A binder for this plant invertase/pectin methylesterase inhibitor, from the Trifolieae, must cover a helical surface where nonpolar side chains lie among charged and hydrogen-bonding ones. Burying the nonpolar groups is favorable, but each polar group that loses its water needs a new partner.

The target sequence is: MVSDILQNATNTLNYIQVLVSQTKDLQLQRKLSICAETYIPLVKTVLPQAIDSINQKKYGLAAYSMVYIGKEIDSCNKQFSSSPLGDRTSFLHKLLDIAAAILKQLISG

The starting antibody Fv is: VH: EVQLVESGGGLVQPGGSLRLSCAASGFTVSDYYIHWVRQAPGKGLEWVARIYTGYLIIRYADSVKGRFTISADTSKNTAYLQMNSLRAEDTAVYYCAKDLDGDGYYGMDVWGQGTLVTVSS VL: DIQMTQSPSSLSASVGDRVTITCRASQDVSYHGINLLAWYQQKPGKAPKLLIYWADSLHSGVPSRFSGSGSGTDFTLTISSLQPEDFATYYCQQSVRHLTTFGQGTKVEIK

Numbering runs sequentially along each chain. Antibody residues are marked heavy or light, and unmarked residues belong to the target. All structures and effects described here come from computation, and none from experiment. Each mutant is compared with the parent sequence, meaning the best design so far.

The first mutant changes H to R at light position 98, where the histidine in CDR-L3 rests against E37. If this mutation is made, binding is likely to be comparable, so the parent sequence is kept. The arginine finds no lasting partner, showing that a nearby opposite charge does not guarantee a salt bridge.

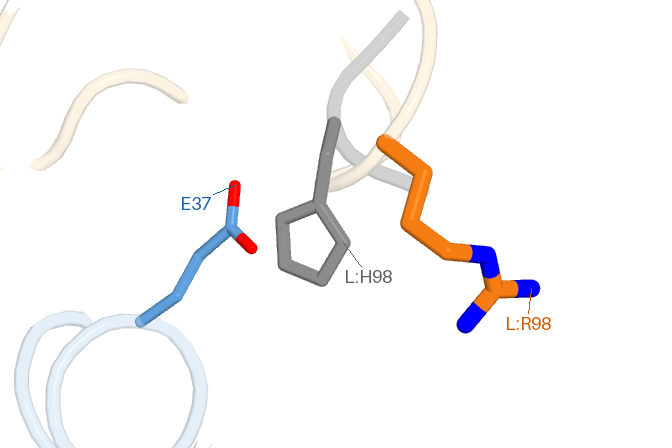
H to R at light position 98 beside E37, with the old side chain gray, the new one orange and the target blue. Throughout, dashed lines are the polar contacts of just the one model drawn; only those that persist from model to model count as bonds in the text.

Next, Y to R at heavy position 33 is paired with H to Y at light position 98. The tyrosine grazes E37 and I40, while the histidine lies against E37. Our calculations indicate that the pair strongly disfavors complex formation, and it is discarded. No reliable binding geometry emerges, so the contacts cannot say which mutation is responsible.

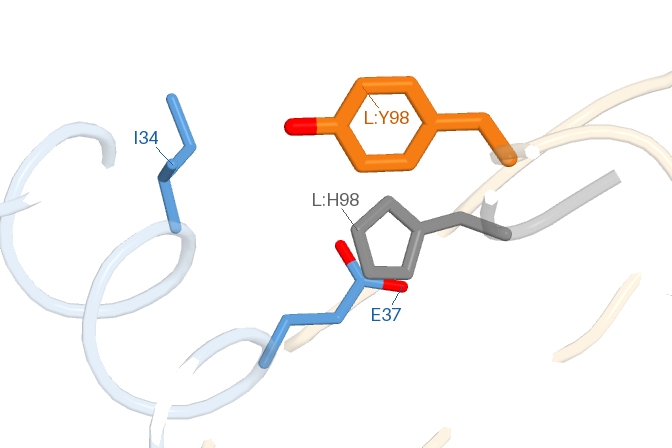
H to Y at light position 98, overlaid on the parent pose near target I34 and E37.

In CDR-H2, G to S at heavy position 54 replaces a glycine whose backbone hydrogen-bonds to Q17. Binding-wise, the mutant is predicted to be improved, and it becomes the parent sequence. The serine only brushes Q17, and light H32 loses its packing against Y64, so the contacts do not explain the gain. Serine is less flexible than glycine and may help hold the loop in shape.

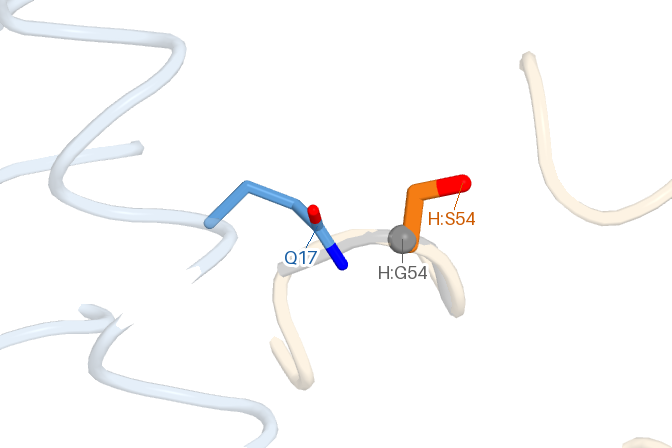
G to S at heavy position 54, beside Q17.

In the same loop, Y to V at heavy position 52 replaces a ring that leans on I40. If this mutation is made, binding is likely to be much poorer, and the parent sequence stands. The mutant cannot be placed on the target with confidence. Valine is nonpolar, but probably too short to fill the space the ring occupies.

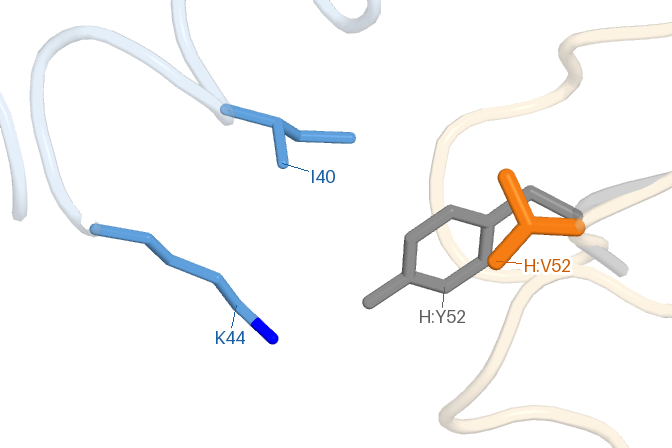
Y to V at heavy position 52, overlaid on the parent pose near I40 and K44.

Another mutant combines Y to D at heavy position 52 with G to H at heavy position 102. The tyrosine covers I40, and the glycine, in CDR-H3, lightly touches I40 and K44. Our calculations indicate that these mutations greatly disfavor the complex, and neither is kept. Again the binding geometry is uncertain. Loss of the ring would fit both results at heavy position 52, although crowding by the new histidine may contribute here.

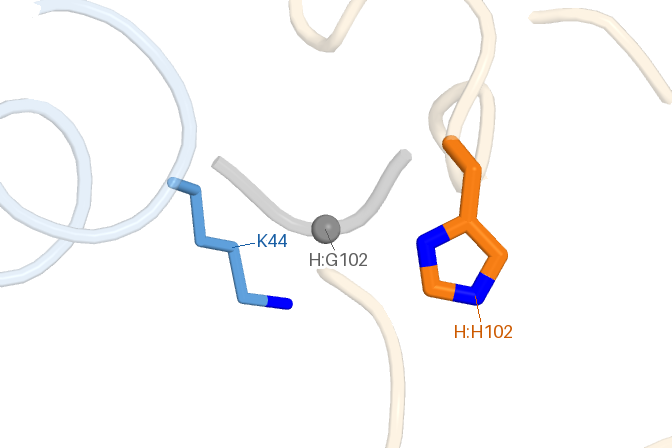
G to H at heavy position 102, overlaid on the parent pose near K44.

In CDR-L1, Y to I at light position 31 alters a residue that sits against P41 and V46. The mutant's predicted binding is essentially unchanged, so the tyrosine stays. The isoleucine meets Y68 instead. Heavy D103 gains packing with I40, heavy Y105 with T45 and light H32 with Y64, while light I34 leaves Q49. These gains and losses appear to cancel.

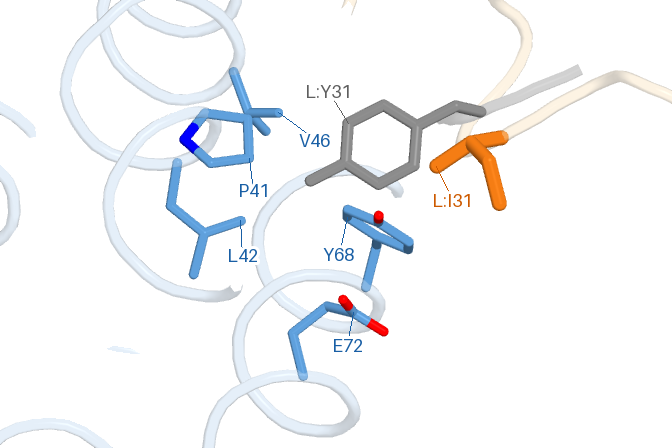
Y to I at light position 31, among P41, L42, V46, Y68 and E72.

Back in CDR-H2, S to Q at heavy position 54 accompanies I to Y at heavy position 57. The serine skims Q17, and the isoleucine fits against S33, A36 and E37. If both mutations are made, binding is likely to be far poorer, so the parent sequence is retained. The model settles on no dependable arrangement. Both replacements are larger, and either might crowd the loop against the target helices.

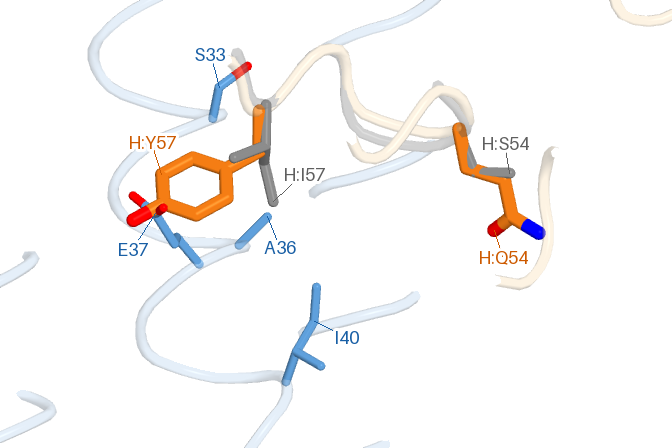
I to Y at heavy position 57 and S to Q at heavy position 54, overlaid on the parent pose near S33, A36, E37 and I40.

Now consider L to H at heavy position 56 with I to F at light position 34. The leucine contacts V20 and Q29 and makes a backbone hydrogen bond to S33, while the isoleucine touches Q49. Our calculations indicate that the pair is about neutral toward complex formation, and it is not adopted. The histidine keeps the packing and hydrogen-bonds to Q29, and the phenylalanine reaches both T45 and Q49. However, heavy positions 55 and 56 lose their backbone bonds to S33, which may offset the additions.

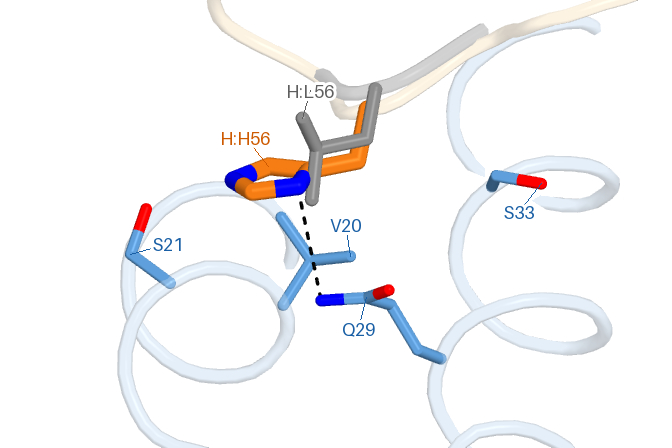
L to H at heavy position 56, with V20, S21, Q29 and S33.

A different pairing joins L to V at heavy position 56 with Y to S at light position 31. The leucine engages V20, Q29 and S33, and the tyrosine covers P41 and V46. Binding-wise, this mutant is predicted to be severely impaired, and it is set aside. It yields no trustworthy complex. Shortening both side chains plausibly removes packing from separate patches, though their individual costs are unknown.

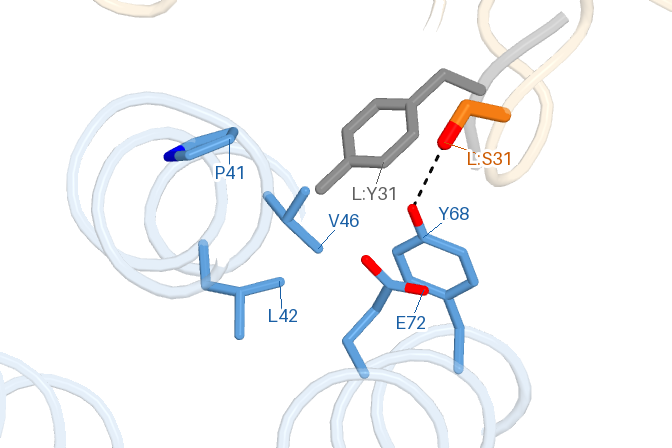
Y to S at light position 31, with P41, L42, V46, Y68 and E72.

The next mutant carries Y to L at heavy position 105 and S to I at light position 30. The tyrosine, in CDR-H3, rests on P41, whereas the serine has no persistent target contact. If these mutations are made, binding is likely to be much better, and both enter the parent sequence.

The leucine lies against P41 and T45, while the isoleucine stays off the target. Light Y31 and H32 gain hydrogen bonds to E72, although heavy Y55 and L56 lose their backbone bonds to S33 and light I34 leaves Q49. Leucine may better fit the proline ring and threonine methyl group, and isoleucine may reposition CDR-L1 toward the carboxylate of E72. Neither can be credited alone.

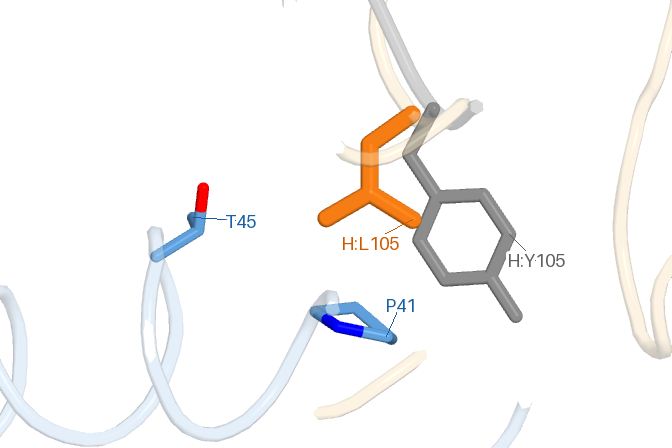
Y to L at heavy position 105, beside P41 and T45.

On this background, D to N at heavy position 101 is combined with S to K at light position 57. Neither original residue holds a steady contact in the current parent sequence. Our calculations indicate that the pair favors complex formation, and both are carried forward. The asparagine makes a backbone hydrogen bond to K44 and also bonds to T45, while the lysine finds no lasting partner. The backbone bonds from heavy Y55 and L56 to S33 return, and light Y31 adds packing against E72. An amide can donate hydrogen bonds and is cheaper to bury than a carboxylate, which may suit T45, but an indirect effect of the lysine remains possible.

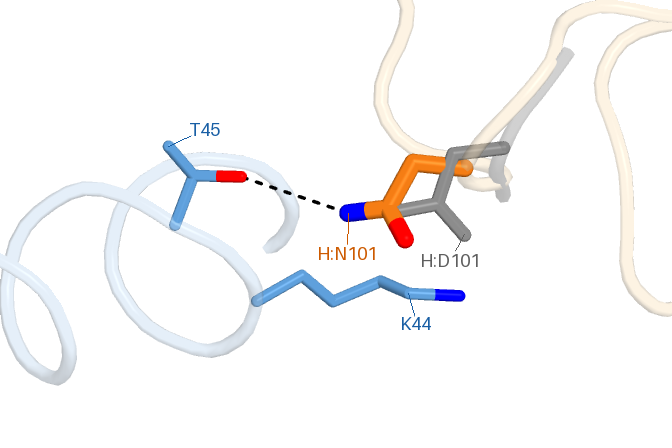
D to N at heavy position 101, beside K44 and T45.

Y to R at heavy position 33 now appears with L to Q at heavy position 56. The tyrosine just reaches E37, and the leucine lies against V20 and Q29 with its backbone bonded to S33. The mutant's predicted binding is impaired, so the parent sequence remains. The arginine forms a salt bridge with E37, the glutamine keeps V20 and bonds to Q29 in place of S33, and heavy Y106 packs against and bonds to T45. Light Y31 loses Y68. The new polar contacts may not repay their cost in lost hydration, especially as heavy R50 and R59 already pair with E37.

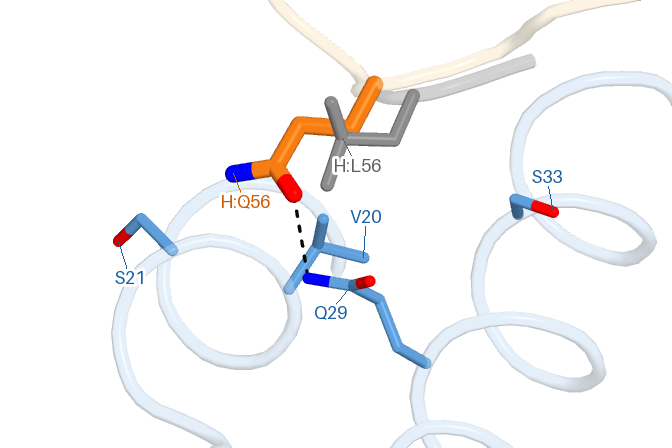
L to Q at heavy position 56, with V20, S21, Q29 and S33.

A single mutation, L to F at heavy position 56, replaces the same leucine beside V20, Q29 and S33. If it is made, binding is likely to be comparable, and leucine is retained. The ring covers V20 and Q29 and extends to S21, but heavy positions 55 and 56 lose their backbone bonds to S33. Broader packing seems to be traded for backbone fit.

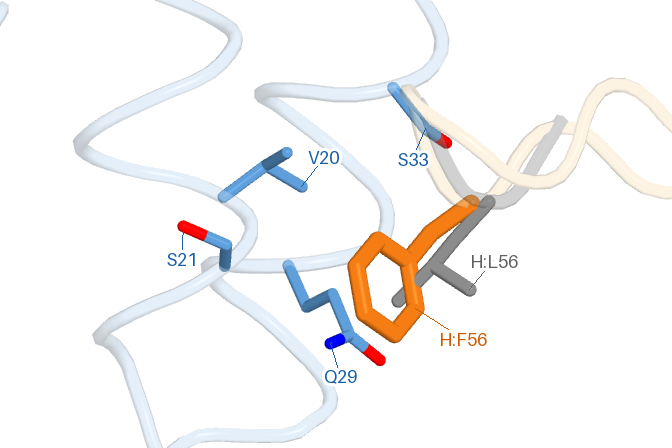
L to F at heavy position 56, with V20, S21, Q29 and S33.

R to T at heavy position 50 and R to G at heavy position 59 together replace arginines that form salt bridges with E37. Our calculations indicate that this strongly disfavors complex formation, and the mutant is rejected. Neither new residue keeps hold of the target, and the antibody shifts. Heavy S54 loses the backbone bond to Q17 that it makes in the parent sequence, heavy N101 loses its bond to T45, and light Y31 leaves Y68. The arginines probably help orient the whole interface, though their separate roles are untested.

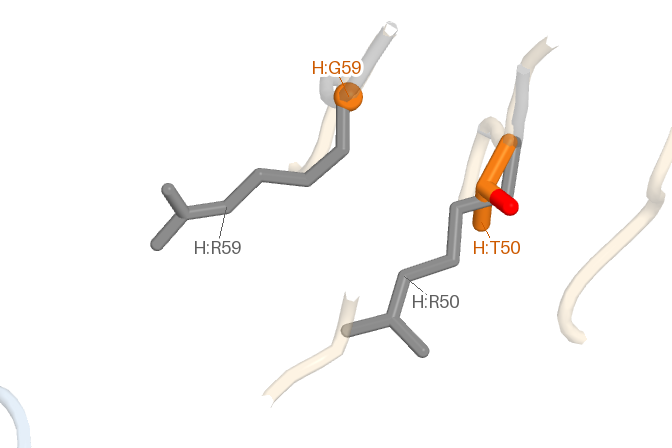
R to T at heavy position 50 and R to G at heavy position 59, with the parent antibody overlaid on the mutant pose.

The best design overall is: VH: EVQLVESGGGLVQPGGSLRLSCAASGFTVSDYYIHWVRQAPGKGLEWVARIYTSYLIIRYADSVKGRFTISADTSKNTAYLQMNSLRAEDTAVYYCAKDLNGDGLYGMDVWGQGTLVTVSS VL: DIQMTQSPSSLSASVGDRVTITCRASQDVIYHGINLLAWYQQKPGKAPKLLIYWADKLHSGVPSRFSGSGSGTDFTLTISSLQPEDFATYYCQQSVRHLTTFGQGTKVEIK

It carries G to S at heavy position 54, D to N at heavy position 101, Y to L at heavy position 105, S to I at light position 30 and S to K at light position 57. Its interface is modelled with confidence, and it is predicted to bind far better than the starting antibody.

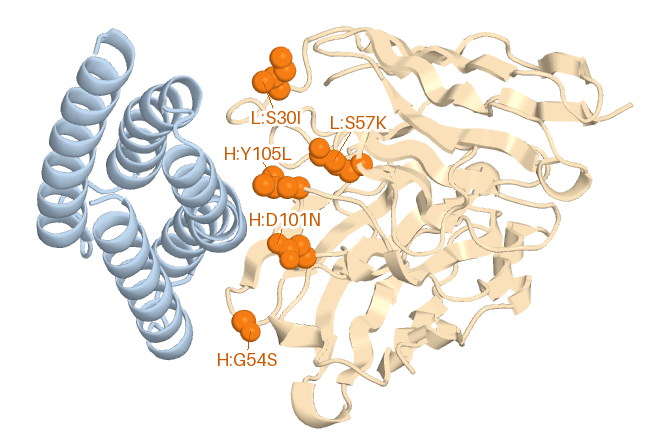
The final complex, with the target pale blue, the antibody pale orange and the mutated side chains as orange spheres.

For this target, the predictions favor arginines at heavy positions 50 and 59 to meet E37, with a tyrosine at heavy position 52 over I40. Heavy Y55, L56 and I57 extend the packing, and heavy position 56 also accepts phenylalanine without gain. Serine is preferred to glycine at heavy position 54. Around P41, K44 and T45, the favored design places a neutral amide at heavy position 101 and a leucine at heavy position 105, each supported only together with its accompanying light chain mutation. Light position 31 appears to need a sizeable packing side chain, and tyrosine there can join light H32 in hydrogen bonding to E72.

The predictions argue against removing the arginine pair or the ring at heavy position 52, enlarging heavy positions 54 and 57 together, or shrinking heavy position 56 and light position 31 together. An extra arginine at heavy position 33 is also suspect, since both mutants carrying it are expected to bind less well.